The target was a DUF5666 domain-containing protein from Cyanophyceae.

Target sequence: MSNVQLTGTIQRVTLGMGAWTLVTDQGDTYELHRPPADLCTAGLAVRVQGQIRSDIATLAMVGPVLEIKTFSVTQ

Starting nanobody, numbered sequentially along the chain: EVQLVESGGGVVQPGGSLRLSCAASGFSFRHFVLYWYRQAAGIERELIASISVSGFARYVKSVKGRFTISRDNSENTMYLQMNSLRAEDTGLYYCATLDLNPNGDLSLGHWGQGTLVTVSS

The two are predicted to dock like this:
Amino acid sequence: MSNVQLTGTIQRVTLGMGAWTLVTDQGDTYELHRPPADLCTAGLAVRVQGQIRSDIATLAMVGPVLEIKTFSVTQ
Amino acid sequence: EVQLVESGGGVVQPGGSLRLSCAASGFSFRHFVLYWYRQAAGIERELIASISVSGFARYVKSVKGRFTISRDNSENTMYLQMNSLRAEDTGLYYCATLDLNPNGDLSLGHWGQGTLVTVSS
Repeated sequence: MSNVQLTGTIQRVTLGMGAWTLVTDQGDTYELHRPPADLCTAGLAVRVQGQIRSDIATLAMVGPVLEIKTFSVTQ
Repeated sequence: EVQLVESGGGVVQPGGSLRLSCAASGFSFRHFVLYWYRQAAGIERELIASISVSGFARYVKSVKGRFTISRDNSENTMYLQMNSLRAEDTGLYYCATLDLNPNGDLSLGHWGQGTLVTVSS
């Protein structure tokens, strides 16, 4: 099953050309594929729904690649 | 003192296997994404494998299916099992952590000294 719901904090990874990540409340890291601009703020707390994309190669390799479908800011 | 120490490198024939270890002291691995990098002569270090906090492994295409990264948080050690070694796998192999910087960004933090792997016929 590739659909997930996750809660955590947006962080920026400075490896390669840079990447955005979701660091979950449990400490797991997901690399975001083409995240909406509204999510691209380090420290932003969010709840997201999306799909794990096993077909995407990335340079930072911080964890599973997540394509976000919907989100809400939690705070 | 914070240290990472790689070990397990050596000289092997093509098709052979090696198992590398990366042991941490002075801090705990359990909260970090961990990386293996390698560096062949005359080129920059390249990321070849990663393992997330929960154990999710990723690999670059050139090693996928041949190398296996793992972690043992109770021993504060990360491993790289390298099978089906090729001449192009020759290089200095480093472990590294992904750290949270004071400004809220994630970047490479701690590095080891490296362990040399030589694959020659």

All structures and binding effects described here were predicted by computation, not measured in a laboratory.

## Variant 1

The first variant combined Y35→I, R58→L and G104→H in the binder. Y35 had contacted target L15 and hydrogen-bonded to the A60 backbone, while G104 had grazed target Q11 and R12. R58 had lain against target M61 and G63, with a salt bridge to E31 and hydrogen bonds to T58 and the I56 and G63 backbones.

Predicted affinity was lower than for the starting design, which remained the parent sequence. I35 and L58 kept only the packing, and binder D105 and L106 lost their contacts with target T14. The missing hydrogen bonds may have contributed, although no replacement was isolated.

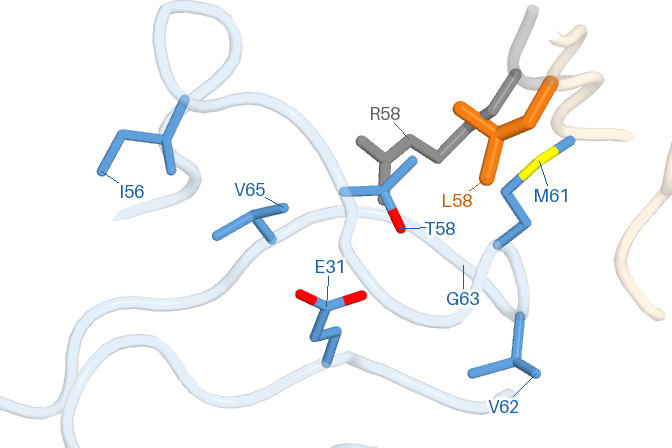
R58→L near target E31, T58, M61 and G63, with the old side chain gray, the new one orange and target residues blue. In every panel, a dashed line is a polar contact in that particular model; the text counts only contacts that most of the models share.

## Variant 2

F56→Y changed a CDR2 ring that rested on target G63 and P64, and S107→T changed a CDR3 residue that only brushed target T14 and L15. The pair gave a predicted gain and was carried forward. Y56 preserved the ring's contacts, T107 settled against target T14, and binder D105 gained contact with target R12. Threonine's extra methyl group may have improved the CDR3 fit, though either replacement could have been responsible.

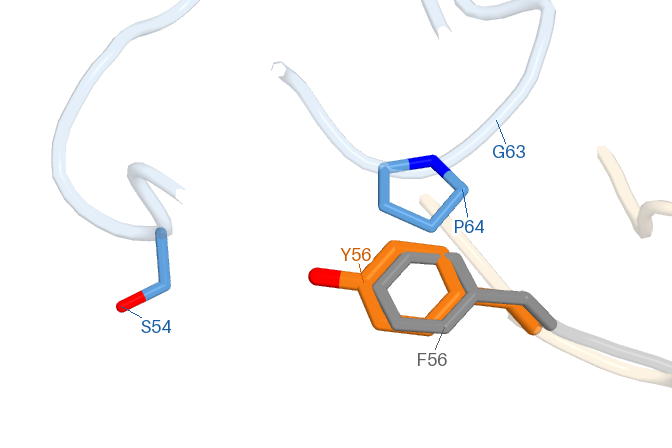
F56→Y beside target G63 and P64.

## Variant 3

R58→N shortened the residue bridging to target E31 and bonding to I56, T58 and G63, while L108→I reshaped a CDR3 contact with target L15. Predicted affinity was higher, and this variant became the parent sequence. N58 packed against target T58 and M61 and kept the G63 backbone bond, and I108 stayed on L15. Binder T107 gained a hydrogen bond to target T14, and binder V53 contacted target G27. The E31 salt bridge thus appeared dispensable.

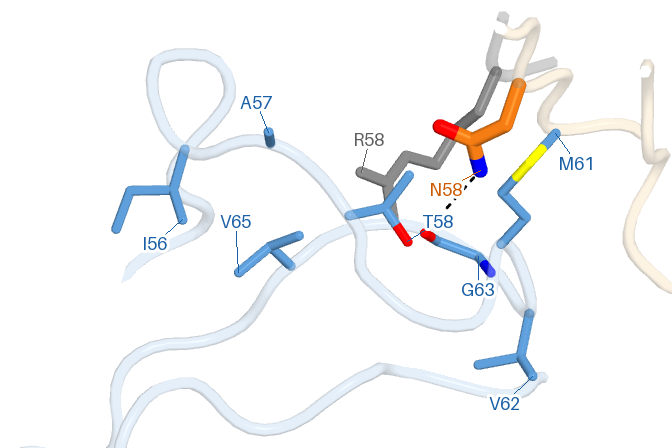
R58→N among target I56, T58, M61 and G63.

## Variant 4

D105→I and L106→E altered adjacent CDR3 residues. D105 had contacted target R12 and T14, forming a salt bridge with R12. L106 had packed against target Q11 and V13 while its backbone bonded to R12 and T14. The result was a large predicted loss. I105 made no lasting contact, E106 retained only V13, and binder S54 and T107 each lost a hydrogen bond, though binder L100 reached target T29. Moving the negative charge from beside an arginine into a hydrophobic contact probably unsettled the loop.

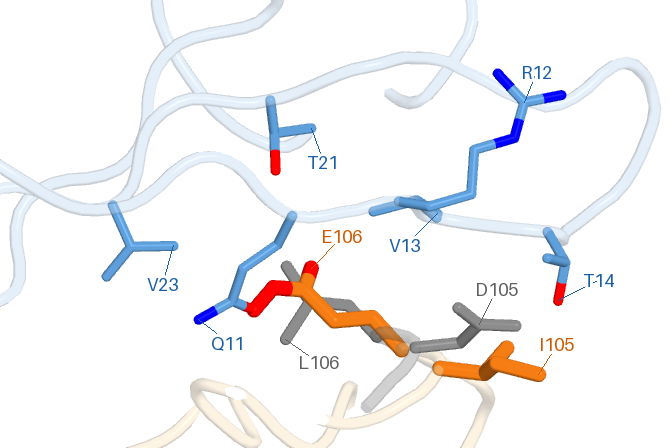
D105→I and L106→E along target Q11, R12, V13 and T14.

## Variant 5

This variant carried Y35→F, V53→I and D105→P. Y35 had touched target L15 and M61 and bonded to A60, V53 had met target G27, and D105 had paired with target R12. The combination was computed to be strongly unfavorable. F35 contacted L15 and V62 without the A60 bond, I53 stayed on G27, and P105 touched R12 without a salt bridge. Binder V33 lost its packing and T107 its hydrogen bond. Nonpolar contact apparently could not substitute for the lost hydroxyl and carboxylate.

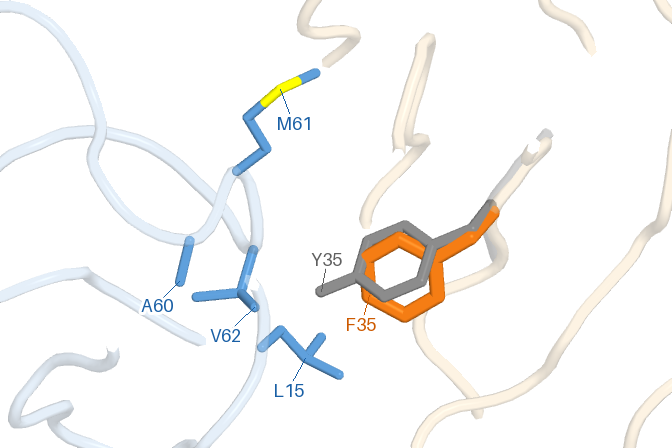
Y35→F near target L15, A60, M61 and V62.

## Variant 6

S50→R enlarged a CDR2 serine that touched target M61 and bonded to its backbone, and L98→F enlarged a CDR3 leucine lying against target L15 and V62. Predicted affinity was far lower. No reliable bound arrangement emerged, so new contacts could not be assigned. Crowding by either larger side chain was a plausible cause.

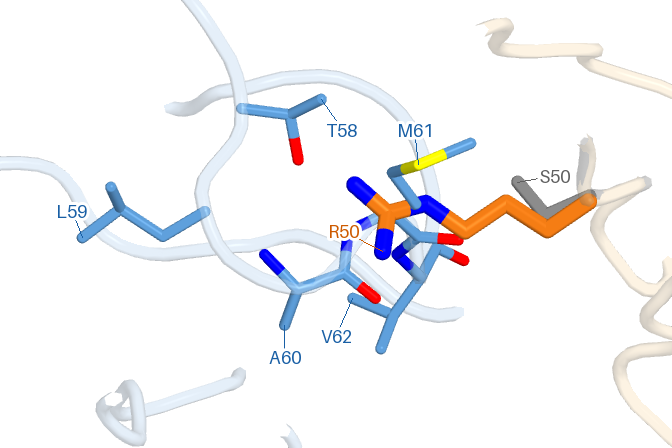
S50→R overlaid on the parent sequence's pose, near target A60, M61 and V62.

## Variant 7

Y35→R and S50→G replaced the residues bonded to the backbones of target A60 and M61, and L106→Q replaced the leucine on target Q11 and V13. A large predicted loss followed. R35 kept the A60 bond but not the packing, while G50 and Q106 scarcely reached the target. Binder L98, D105 and T107 also lost interactions. Reduced packing on both target segments probably outweighed the surviving bond.

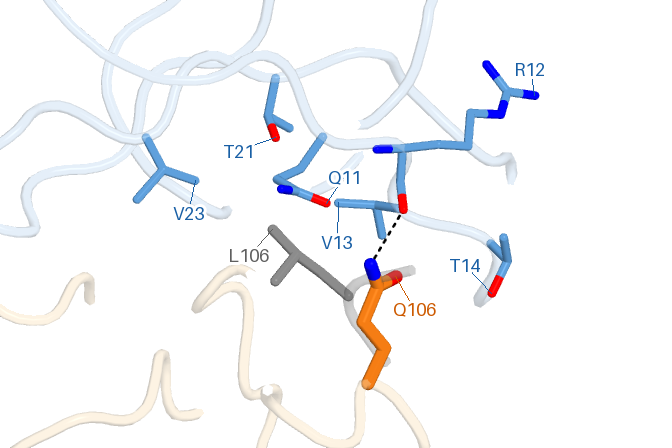
L106→Q beside target Q11, R12, V13 and T14.

## Variant 8

V33→N, S52→D and Y56→W were introduced together. V33 in CDR1 had packed against target T29, S52 had lightly touched target T29 and V62, and Y56 had covered target G63 and P64. The set was computed to be highly unfavorable, and the complex could not be modelled with confidence. Lost hydrophobic contact, a new charge or the larger ring could each have contributed.

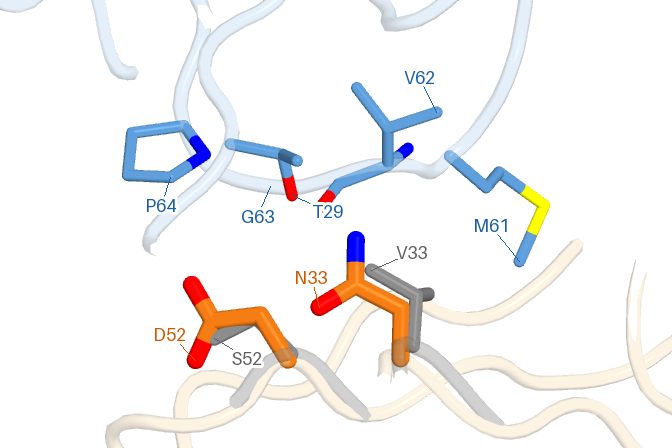
V33→N and S52→D superimposed on the parent sequence's pose, near target T29 and V62.

## Variant 9

In CDR2, S54→N changed a serine bonded to target D28 through both backbone and side chain, and Y56→L removed the ring on target G63 and P64. Predicted affinity was much lower. N54 kept only the side-chain bond, L56 touched only P64, and binder V53 left target G27. A flat ring may have suited the exposed glycine backbone better than a branched chain, though the two replacements were not separated.

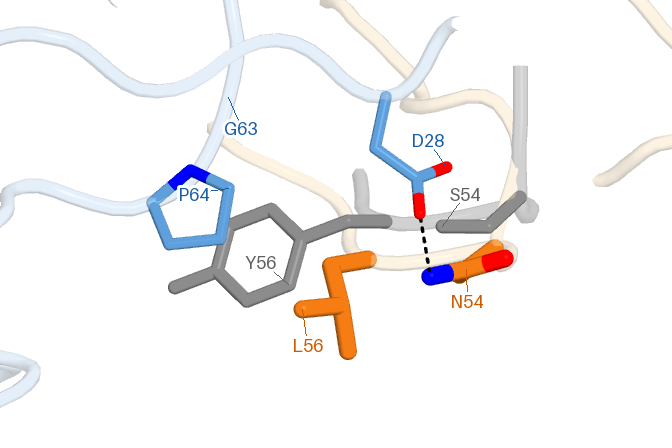
S54→N and Y56→L with target D28, G63 and P64.

## Variant 10

S52→R put a long, charged residue where serine had skimmed target T29 and V62, and L106→I shifted the branch point of the side chain on target Q11 and V13. This produced a large predicted loss, with no dependable pose. Arginine may have lacked room, or branching near the backbone may have disturbed the bonds to target R12 and T14.

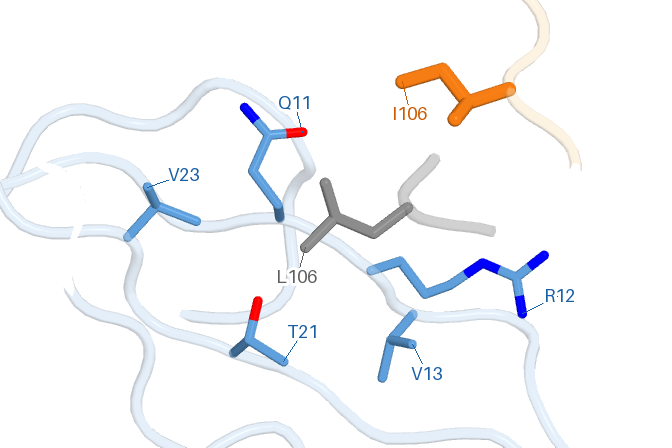
L106→I laid onto the parent sequence's pose, beside target Q11, R12 and V13.

## Variant 11

S52→D added a charge at the marginal contact with target T29 and V62, while Y56→F restored the original ring over target G63 and P64. The pair was computed to be strongly unfavorable, and the binding geometry was uncertain. Because F56 had been accommodated in the starting design, aspartate was the likelier cause, perhaps through the cost of burying an unpaired charge.

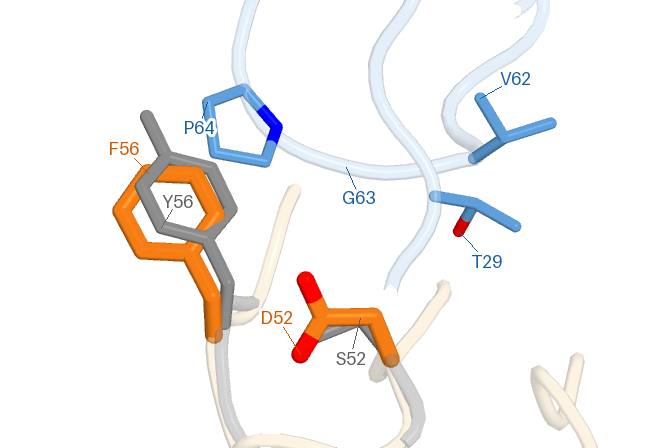
S52→D and Y56→F overlaid on the parent sequence's pose, with target T29, V62, G63 and P64.

## Variant 12

S50→Q, L106→Q and T107→N introduced three amides. S50 had bonded to the target M61 backbone, L106 had rested on target Q11 and V13, and T107 had bonded to target T14. Predicted affinity was far lower, and no trustworthy complex was obtained. The result was consistent with a need for a small residue at binder position 50 and a hydrophobic one at 106, without establishing either.

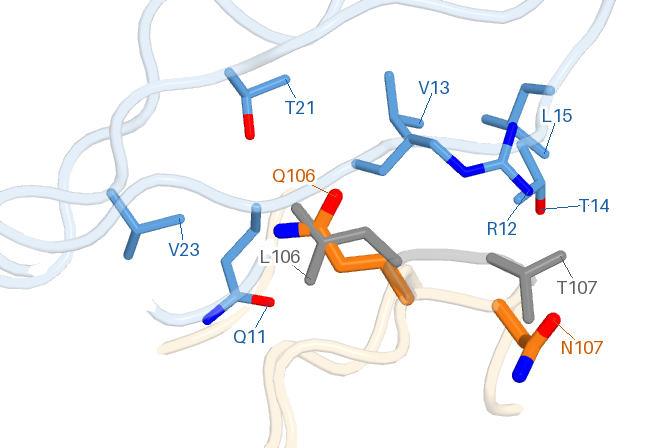
L106→Q and T107→N placed on the parent sequence's pose, along target Q11 to L15.

## Variant 13

This variant combined F32→Y, V53→T and S54→G. F32 in CDR1 had made no stable target contact, V53 had touched target G27, and S54 had bonded to target D28. The outcome was a predicted loss. Y32 remained unengaged, and T53 formed hydrogen bonds to D28 and the G27 backbone, but G54 hardly met D28. The new bonds may not have offset the loss of serine's bonds and the added flexibility of glycine.

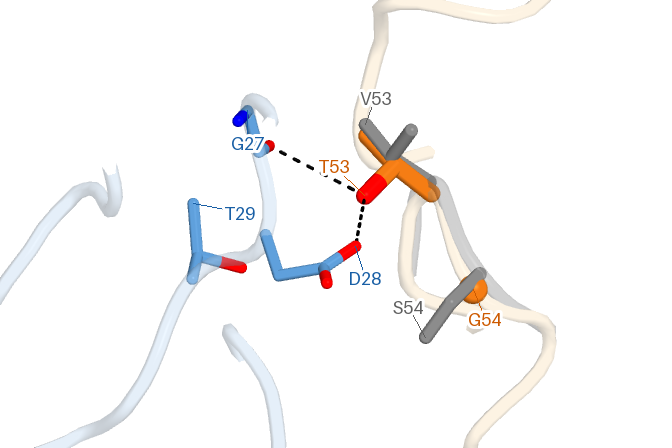
V53→T and S54→G beside target G27, D28 and T29.

## Variant 14

G104→Q and I108→F enlarged two CDR3 residues, the first at the fringe of target Q11 and A42 and the second against target L15. The change was computed to be unfavorable. Q104 grazed Q11, F108 remained on L15, and the backbone of binder P102 gained a hydrogen bond to Q11. These contacts did not explain the loss.

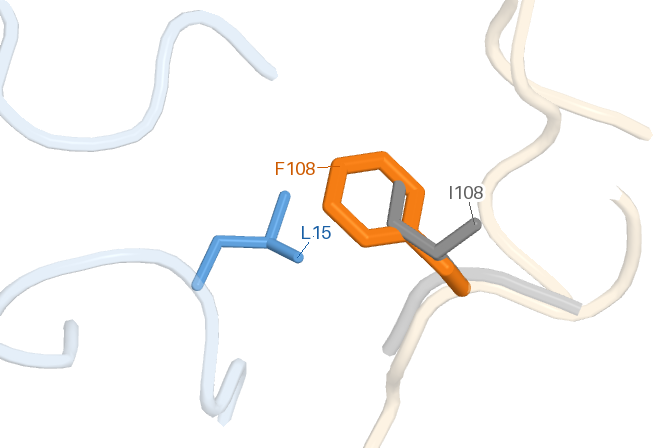
I108→F next to target L15.

## Variant 15

S52→N was paired with N58→K. S52 had made glancing contact with target T29 and V62, whereas N58 had packed against target T58 and M61 and bonded to the G63 backbone. The predicted loss was large, and the binder could not be placed reliably. Lysine may have failed to reproduce the fit of N58, but arginine had been accommodated there, and this variant alone did not identify the cause.

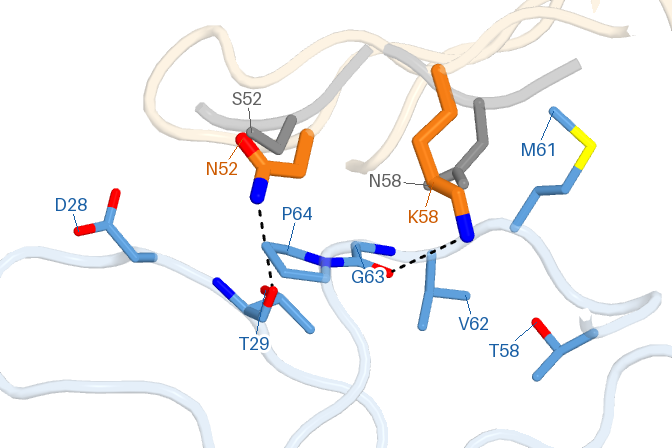
S52→N and N58→K superimposed on the parent sequence's pose, near target T29, T58, M61, V62 and G63.

## Variant 16

V33→I, S52→N and L100→I placed one replacement in each CDR. V33 had contacted target T29, while S52 had only brushed target T29 and V62, and L100 target Q11. Predicted affinity was higher, and all three entered the parent sequence.

I33 packed against both T29 and V62, N52 hydrogen-bonded to T29 and the V62 backbone, and I100 lay against target G27 and T29. Binder V53 and L98 lost contact with G27 and V62, respectively, and binder S54 lost its backbone bond to target D28. A closer fit around T29 probably outweighed these losses, although credit could not be divided. The accommodation of N52 also pointed toward K58 as the problem in variant 15.

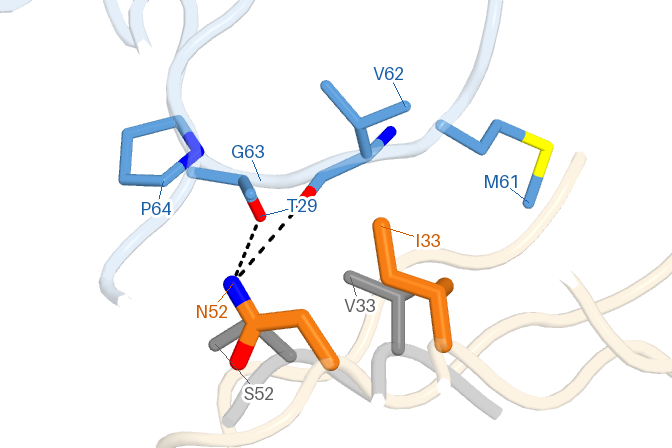
V33→I and S52→N with target T29 and V62.

## Variant 17

Y59→M changed a CDR2 residue in slight contact with target M61, and I108→V shortened the side chain on target L15. This gave a predicted loss. M59 remained peripheral, V108 scarcely reached L15, and binder L98 also lost that contact. Binder T107 exchanged its hydrogen bond to target T14 for packing. Valine was probably too short to sustain the hydrophobic cluster around L15, though an effect of M59 was not excluded.

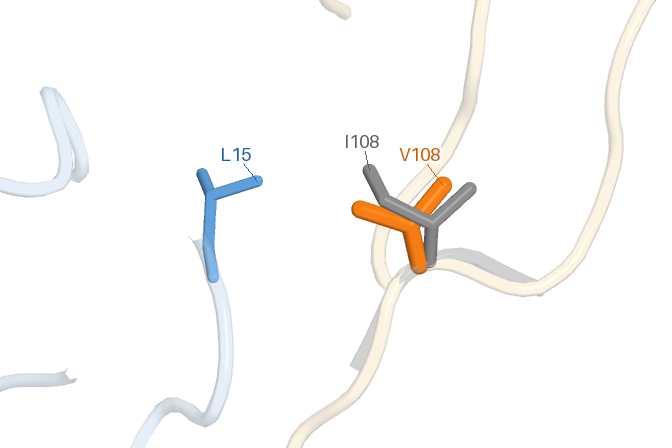
I108→V next to target L15.

## Final design and target preferences

Variant 16 was the best design, with far higher predicted affinity than the start and a confidently modelled interface. It carried V33→I, S52→N, F56→Y, R58→N, L100→I, S107→T and L108→I.

Final sequence: EVQLVESGGGVVQPGGSLRLSCAASGFSFRHFILYWYRQAAGIERELIASINVSGYANYVKSVKGRFTISRDNSENTMYLQMNSLRAEDTGLYYCATLDINPNGDLTIGHWGQGTLVTVSS

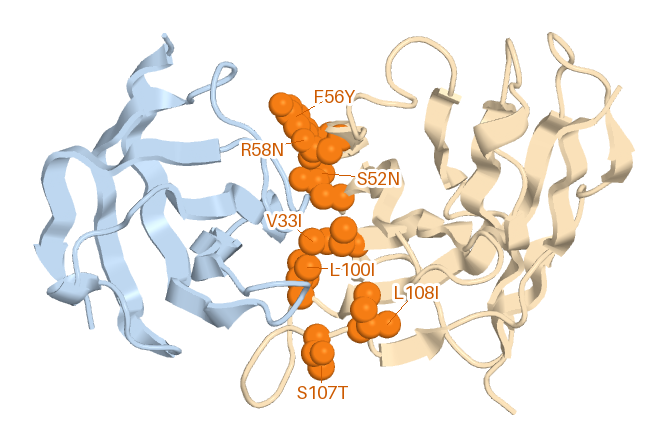
The final complex, with the target pale blue, the binder pale orange and side chains differing from the start as orange spheres.

The predictions favored a binder that engaged three target segments. Along target Q11 to L15, they favored an acidic residue at binder position 105 opposite R12, leucine at 106 with its backbone paired to the target's, and threonine at 107. Hydrophobic binder residues L98 and I108 covered target L15.

On the target loop from T58 to P64, the preferred binder combined packing with neutral hydrogen-bond donors. Its Y35, S50 and N52 bonded to the target backbone, framework L47 and the compact N58 met M61, and an aromatic ring at 56 covered G63 and P64. At target G27 to T29, the favored combination was isoleucine at binder positions 33 and 100, with serine at 54 bonding to D28.

The predictions disfavored variants that replaced binder Y35, S50, D105 or L106, put a charge at 52 or lysine at 58, removed the ring at 56, or shrank or enlarged I108. Because every variant carried several replacements, these preferences were inferred from combinations.